The starting design is a nanobody against a YdhG-like domain-containing protein from Bacteroidota.

Target sequence: MKPAEAYILSKPEPFKSVLLELQVLIAHTAPEAELLYKWNLPFYYLNGKMFCFLNFRKRFVDLSFVYGTDLNDPEGHLVAGEGRKRLRSLRYKGVEDIDAEVIIYFLEQLRKICRG

Starting nanobody: QVQLQESGGGLVQAGGSLRLTCALSERTDGIQFLGWFRQPPGKEREFVASLSWSGSETHYTDSVKGRFTISRDNAENTLYLQMNSLKTEDTAVYYCAALNLDVGRGGGPKVYWGQGTQVTVSS

Predicted complex (target, then binder):
């Protein structure tokens, strides 16, 4: 079992199911991205650029975007939190909070940044 | 950019304790995680522990859980690794590290490394 998968499978519900669904959406939207285990967290790389990571935060799951302030976010989905300047996140407490269209919208922008 | 300097390494008997210190420069903008890595003799550098910048998250590799504690003194801009119940397998050069994820399109994520401090655990 790969370390990033072990991380995801080790988390309690409902957060395990959130992480699994996010993994599926990211793999579908950015199939060329590599999932690596760095700093004890699952990080996604495209063309050698780290662009997002998954983080279990005890009470929610973060999908965090490295180039967060470079993303168009007209509806205000992204959160900064914890005094972050450029890192931005989508936060989920359960699978019912996942909006695939929103995630795809940001992932496509990140794909363009990383191809670049 | 941030500069990191480790101290506190040395020779200690198995079962003993040691506290590593990492002084951070004032250029800490964009750091999301601080961490300790180690390089055992003849092996690749490996993750030991990390602390989120806010202090709300800690992560440990399995072999050190319950024995090592990562912490930070915000006032002194210093990261610590308290190492208890040391084993000969903990012998390594220990590195302080900072992960900067708060970057724009013109740059990429970067890890900043200290110079390393030797820890030797004798039986």
């Amino acid at each position: 079992m790969k370390p990033a998968e072990a991380y995801i499978l080790s988390k309690p519900e409902p957060f395990k199911s959130v992480l699994l669904e996010l993994q599926v959406l990211i793999a579908h939207t950015a199939p060329e991205a590599e999932l690596l285990y760095k700093w004890n967290l699952p990080f996604y790389y495209l063309n050698g650029k780290m662009f997002c990571f998954l983080n279990f935060r005890k009470r929610f799951v973060d999908l965090s975007f490295v180039y967060g302030t470079d993303l168009n976010d007209p509806e205000g989905h992204l959160v900064a939190g914890e005094g972050r300047k450029r890192l931005r996140s989508l936060r989920y407490k359960g699978v019912e909070d996942i909006d695939a269209e929103v995630i795809i919208y940001f992932l496509e922008q990140l794909r363009k940044i990383c191809r670049g | 950019q941030v500069q990191l300097q480790e101290s506190g390494g040395g020779l200690v008997q198995a079962g003993g304790s040691l506290r590593l210190t990492c002084a951070l420069s004032e250029r800490t903008d964009g750091i999301q995680f601080l961490g300790w890595f180690r390089q055992p003799p003849g092996k690749e550098r490996e993750f030991v522990a990390s602390l989120s910048w806010s202090g709300s998250e800690t992560h440990y590799t399995d072999s050190v859980k319950g024995r090592f504690t990562i912490s930070r003194d915000n006032a002194e801009n210093t990261l610590y690794l308290q190492m208890n119940s040391l084993k000969t397998e903990d012998t390594a050069v220990y590195y302080c590290a900072a992960l900067n994820l708060d970057v724009g399109r013109g740059g990429g994520p970067k890890v900043y490394w200290g110079q390393g401090t030797q820890v030797t655990v004798s039986s």

Every structure and binding outcome described here comes from computation, not from experiment. Residues are numbered sequentially along each chain, with no antibody numbering scheme.

The nanobody surrounds the target's loop residue W39 with F33, F37, F47, S50, A97 and L99. Its CDR3 lies across the target's strand residues F43, M50 and F53 and reaches the loops containing Y67 and K85 to L87. Salt bridges join the binder's D29 to the target's K85, and the binder's E57 to the target's R57. Each design below is compared with the parent, the best design up to that point.

## Design 1: F33L

Changing F33 in CDR1 to leucine gives a poorer predicted binder. The phenylalanine spans the target's W39, L41 and F53, whereas leucine reaches only W39. The binder's V103 also leaves the target's Y67. Leucine is still hydrophobic, but it seems to lack the breadth to cover this patch.

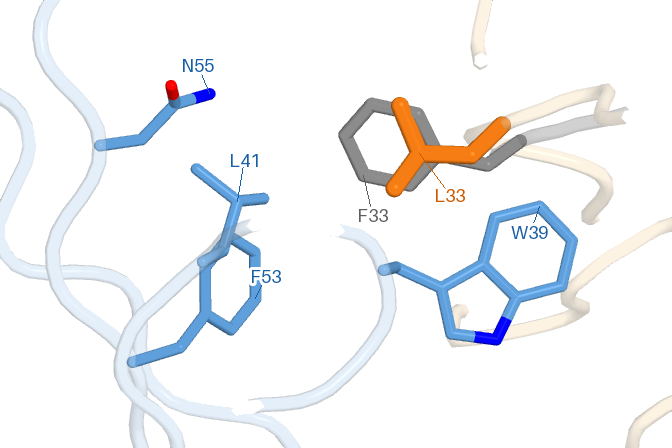
F33L beside the target's W39, L41, F53 and N55, with the old side chain in gray, the new one in orange and target residues in blue. Throughout, dashed lines are the polar contacts of just the one model drawn; a bond that most other predictions lack is treated as absent in the text.

## Design 2: E57H

With E57H in CDR2, the design underperforms in silico. The glutamate forms a hydrogen bond to the target's N55 and a salt bridge with its R57. Histidine still lies against R57 and hydrogen bonds to it, but loses the charge pairing and the bond to N55. A new contact between the binder's V111 and the target's W39 apparently does not compensate.

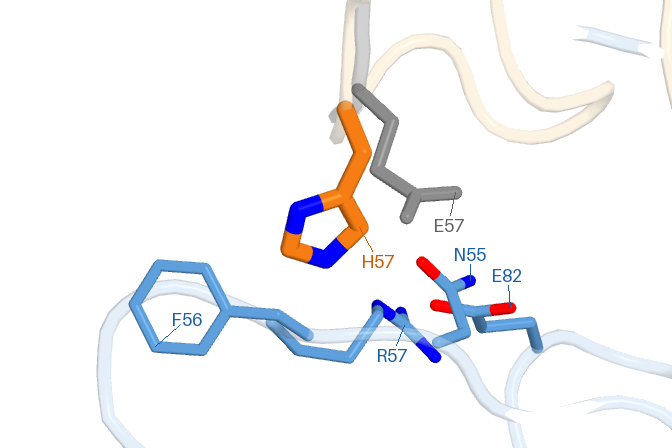
E57H with the target's N55, F56, R57 and E82.

## Design 3: S54H

S54H, also in CDR2, leaves predicted binding about the same. Serine rests against the target's E82, and histidine adds a hydrogen bond to that residue's backbone. Meanwhile the binder's D102 loses its bond to the backbone of the target's K85, so gain and loss may cancel. The parent keeps serine.

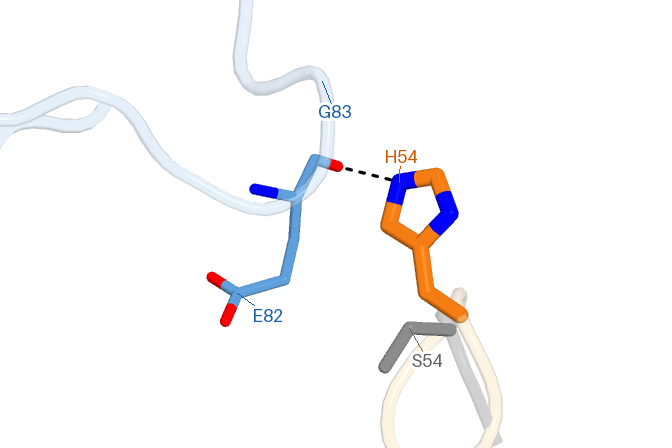
S54H with the target's E82 and G83.

## Design 4: F33V

Valine in place of F33 makes a far poorer predicted binder. The design has no reliable pose, so its contacts cannot be compared with those of the parent. A short, branched side chain may be a poor substitute for a ring that touches the target's W39, L41 and F53 together.

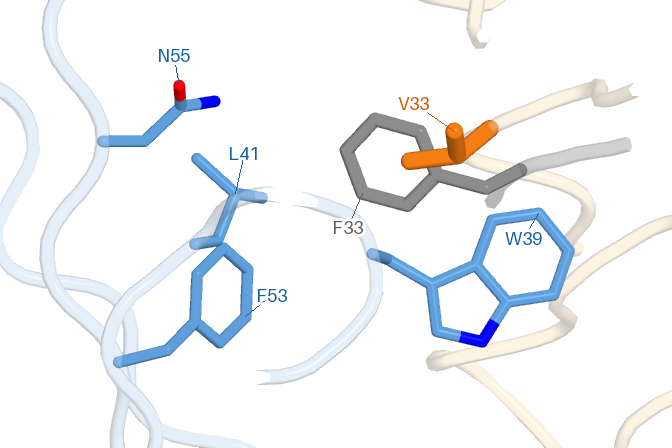
F33V with the target's W39, L41, F53 and N55.

## Design 5: L99W

The CDR3 change L99W underperforms by a wide margin in silico. Leucine is one of the side chains enclosing the target's W39, and with tryptophan here the nanobody cannot be placed on the target with confidence. Crowding is a plausible cause, since a bulky indole must fit beside an already well surrounded residue.

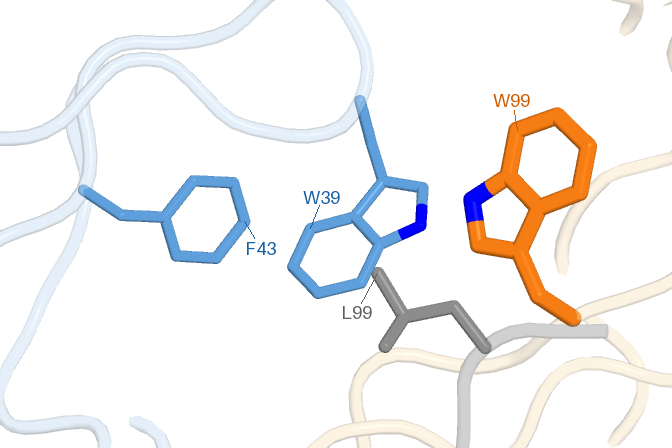
L99W with the target's W39 and F43.

## Design 6: H59F

Replacing H59 in CDR2 with phenylalanine makes no real difference in silico. Histidine touches the target's N40, and phenylalanine keeps that contact while extending to L41. Either ring seems acceptable, and the added hydrophobic contact does not earn the change a place in the parent.

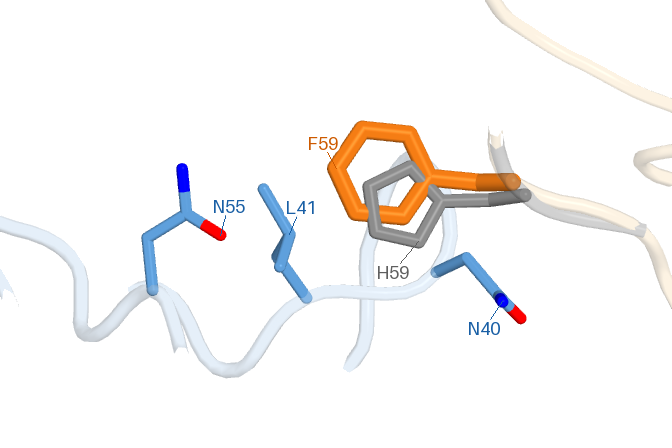
H59F with the target's N40, L41 and N55.

## Design 7: E57S

E57S underperforms the parent in silico. Serine only grazes the target's N55 and R57, giving up the glutamate's hydrogen bond and salt bridge. Elsewhere, the binder's S54 gains a hydrogen bond to the target's E82, and V103 loses the target's Y67. A short, neutral side chain appears unable to do the glutamate's job.

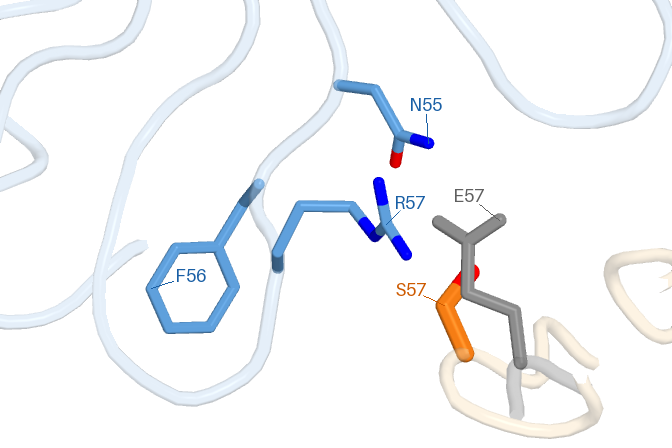
E57S with the target's N55, F56 and R57.

## Design 8: E57P

Proline at the same position, E57P, yields a poorer predicted binder. It touches the target's R57 but offers neither a charge nor a side-chain hydrogen bond. In CDR3, V111 gains contact with the target's W39, while L101 leaves F43 and D102 loses its bonds to the backbone of K85 and L87. Histidine, serine and proline all give up both the salt bridge and the bond to N55, which suggests that one or both matter.

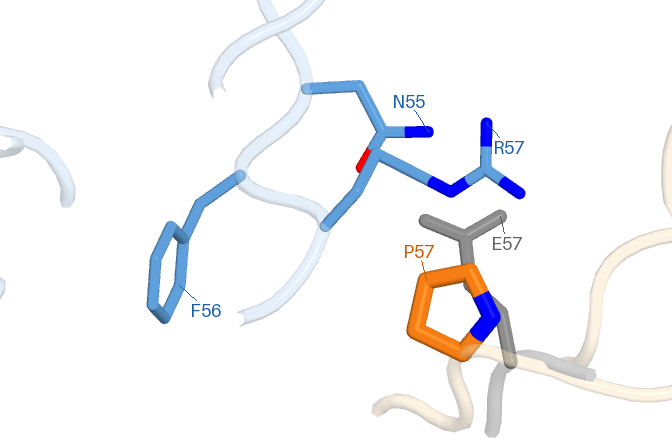
E57P with the target's N55, F56 and R57.

## Design 9: Q32D

The design carrying Q32D in CDR1 is a poorer predicted binder. Glutamine lies against the target's L87, while the shorter, charged aspartate makes no lasting contact. The interface rearranges: the binder's L101 trades F43 for L87, F33 loses L41, and V103 gains V66. The binder's D102 gains a salt bridge with R86 but loses its bond to the K85 backbone. Aspartate probably suits a leucine neighbor badly, though so many shifts blur the cause.

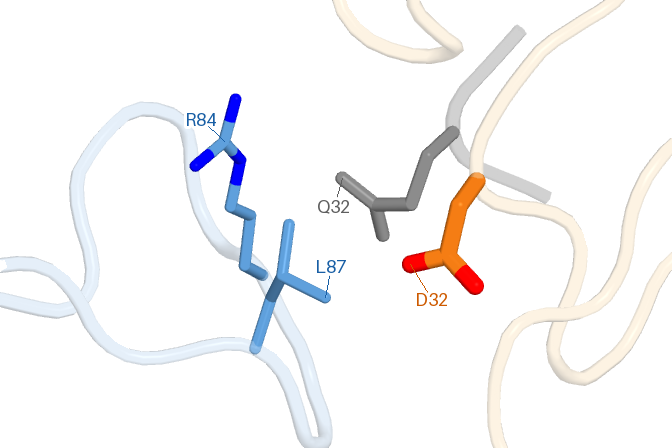
Q32D with the target's R84 and L87.

## Design 10: S50Y

S50Y, in CDR2, underperforms in silico. Serine sits against the target's W39, and tyrosine touches L41 as well. However, the binder's L101 comes away from the target's F43 and M50. The large ring may gain its local contact at the cost of unseating CDR3.

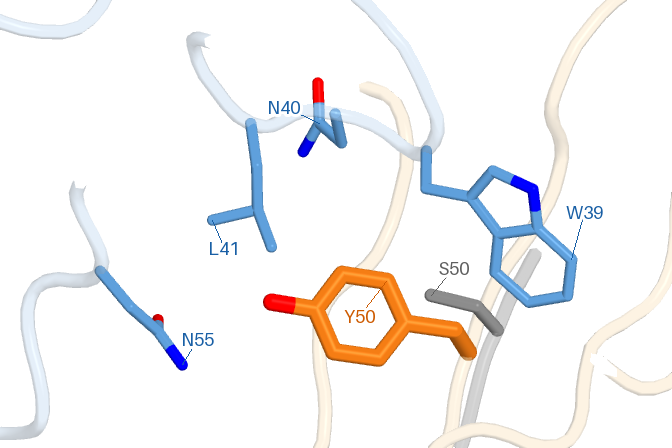
S50Y with the target's W39, N40, L41 and N55.

## Design 11: P109L

Exchanging P109 in CDR3 for leucine produces a poorer predicted binder. Proline contacts the target's M50 and V66, and leucine keeps only M50. Although the binder's L101 gains L87, V103 loses Y67 and the backbone hydrogen bond between the binder's R105 and the target's D70 disappears. Proline restricts the backbone, so it may hold this stretch of the loop in shape.

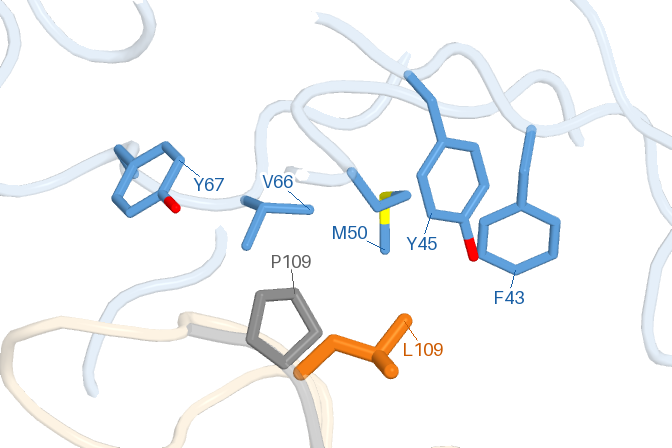
P109L with the target's F43, Y45, M50, V66 and Y67.

## Design 12: V103N

V103N in CDR3 performs about as well as the parent in silico. Valine touches the target's Y67, while asparagine finds no consistent partner. The binder's R105 also loses the target's D70 and I113, and L101 loses F43. These contacts seem dispensable here, which cautions against blaming them alone in earlier designs. The change is not kept.

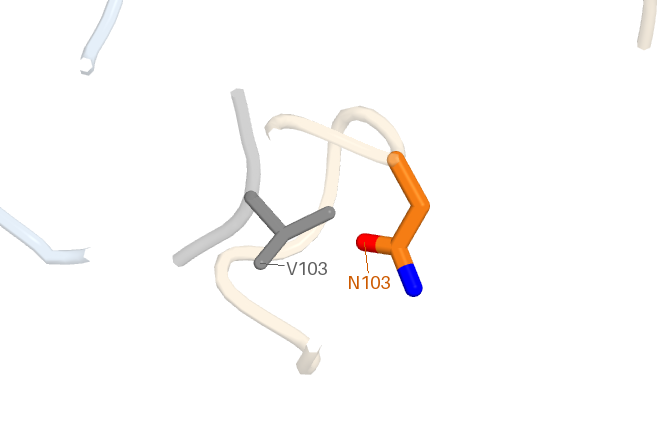
V103N, with the old binder laid onto the new pose and no target residue near enough to draw.

## Design 13: V111E

With V111E, near the end of CDR3, the design is a far better predicted binder. Valine only brushes the target's W39, whereas glutamate forms a hydrogen bond to it. Tryptophan is largely hydrophobic, but its ring NH is a donor, and a carboxylate accepting that bond could help fix it in place.

The binder's L99 also takes over from L101 against the target's F43. The improvement comes even though D102 loses its bonds to the backbone of the target's K85 and L87. This design becomes the parent.

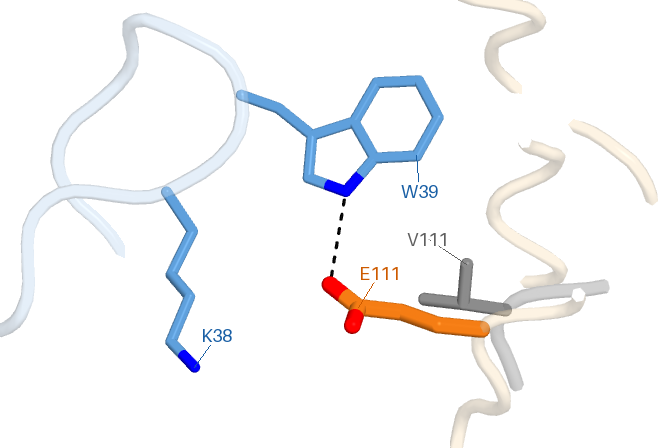
V111E with the target's K38 and W39.

## Design 14: A98L

Adding A98L in CDR3 leaves the design level with the new parent in silico. Alanine and leucine both make only marginal contact with the target's W39, so the extra bulk finds little to do. The binder's F33 loses the target's F53 without an evident penalty. Alanine stays.

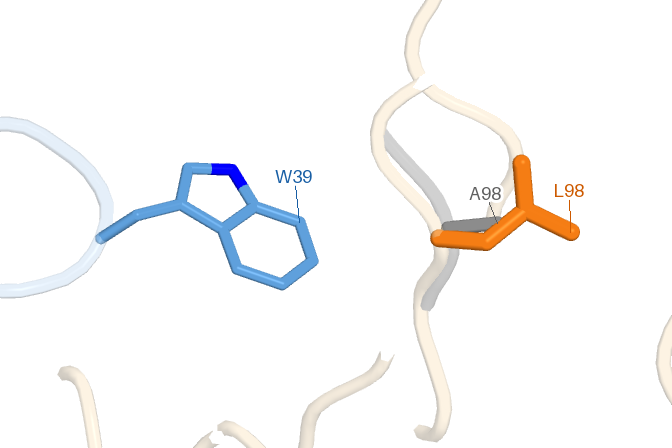
A98L with the target's W39.

## Design 15: G108D

The CDR3 change G108D outperforms the parent in silico. Glycine merely skims the target's Y67, while aspartate forms a salt bridge with its K49. The binder's R105 loses contact with the target's I113. The gain probably comes from placing a negative charge near a lysine where there was no side chain before. The parent now carries both V111E and G108D.

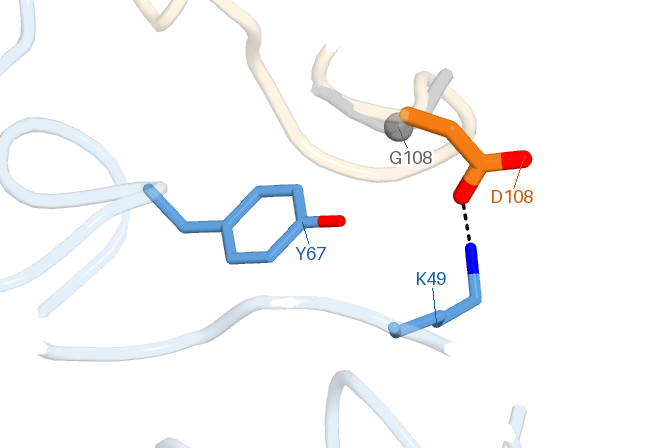
G108D with the target's K49 and Y67.

## Design 16: L101M

Predicted binding holds steady when L101 in CDR3 becomes methionine. Leucine touches the target's M50 and F53, and the longer, more flexible methionine adds F43 and L87. The binder's D108 also gains a hydrogen bond to the target's Y67. The contacts do not explain why this brings no benefit, and leucine is retained.

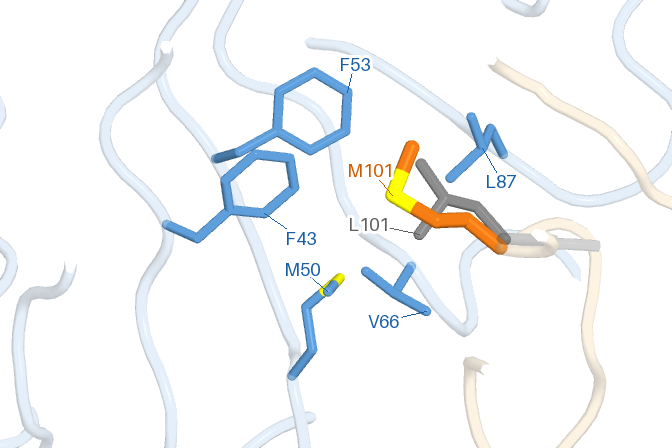
L101M with the target's F43, M50, F53, V66 and L87.

## Design 17: D108E

D108E is neither a better nor a poorer predicted binder. Aspartate's salt bridge with the target's K49 gives way to glancing contacts with G48, K49 and Y67. Since the longer acid does about as well, a negative charge in this region may matter more than a precisely formed bridge. The parent keeps aspartate.

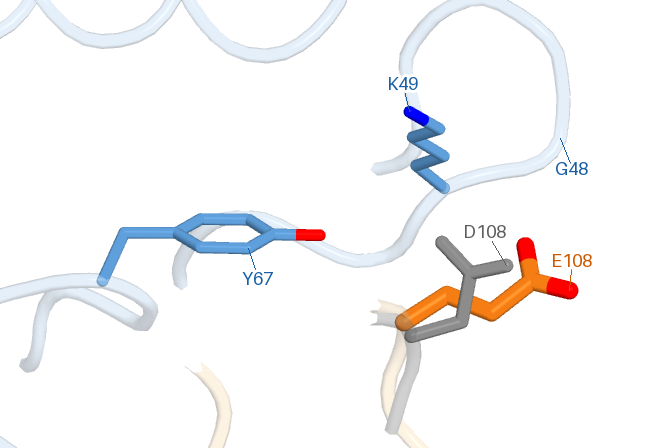
D108E with the target's G48, K49 and Y67.

## Design 18: F33A

F33A underperforms the parent in silico. Like leucine, alanine keeps the target's W39 but loses L41 and F53, while the binder's H59 regains contact with the target's N40. Every replacement tried for F33 removes the aromatic ring, the likely common cause. Size alone does not explain why valine fares worst, and alanine is tested in a different parent.

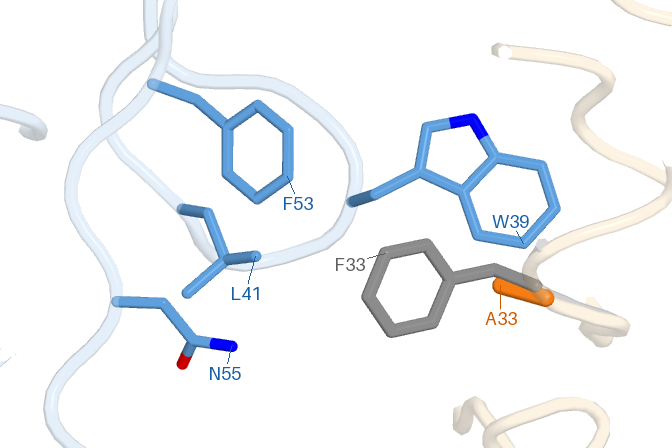
F33A with the target's W39, L41, F53 and N55.

## The final design

The best design overall is design 15, the starting nanobody with V111E and G108D. It is a far better predicted binder than the start, and its modelled interface is confident.

Final nanobody: QVQLQESGGGLVQAGGSLRLTCALSERTDGIQFLGWFRQPPGKEREFVASLSWSGSETHYTDSVKGRFTISRDNAENTLYLQMNSLKTEDTAVYYCAALNLDVGRGGDPKEYWGQGTQVTVSS

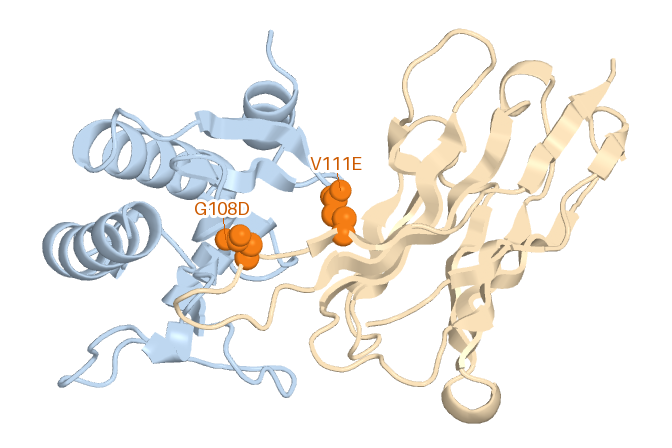
The whole final complex, with the target in pale blue, the binder in pale orange and the side chains that differ from the start as orange spheres.

## What this target wants

The predictions favor an interface built around the target's W39, enclosed by the binder's F33, F37, F47, S50, A97 and L99 and hydrogen bonded by E111. They favor an aromatic ring at binder position 33 to extend onto the target's L41 and F53, and leucine or methionine at 101 to cover M50 and F53. Proline is preferred at 109, against the target's M50 and V66, and glutamine over aspartate at 32, beside its L87.

Acidic side chains are favored where the target offers a partner: glutamate at binder position 57 for N55 and R57, glutamate at 111 for W39, and either acid at 108 near K49. Binder positions 54, 59, 98 and 103 tolerate the changes tried but gain nothing from them.

The predictions argue against shrinking the binder's F33, removing the charge of E57, or placing large aromatic rings at binder positions 50 and 99. Around this site, they reward a well placed polar partner more than added hydrophobic bulk.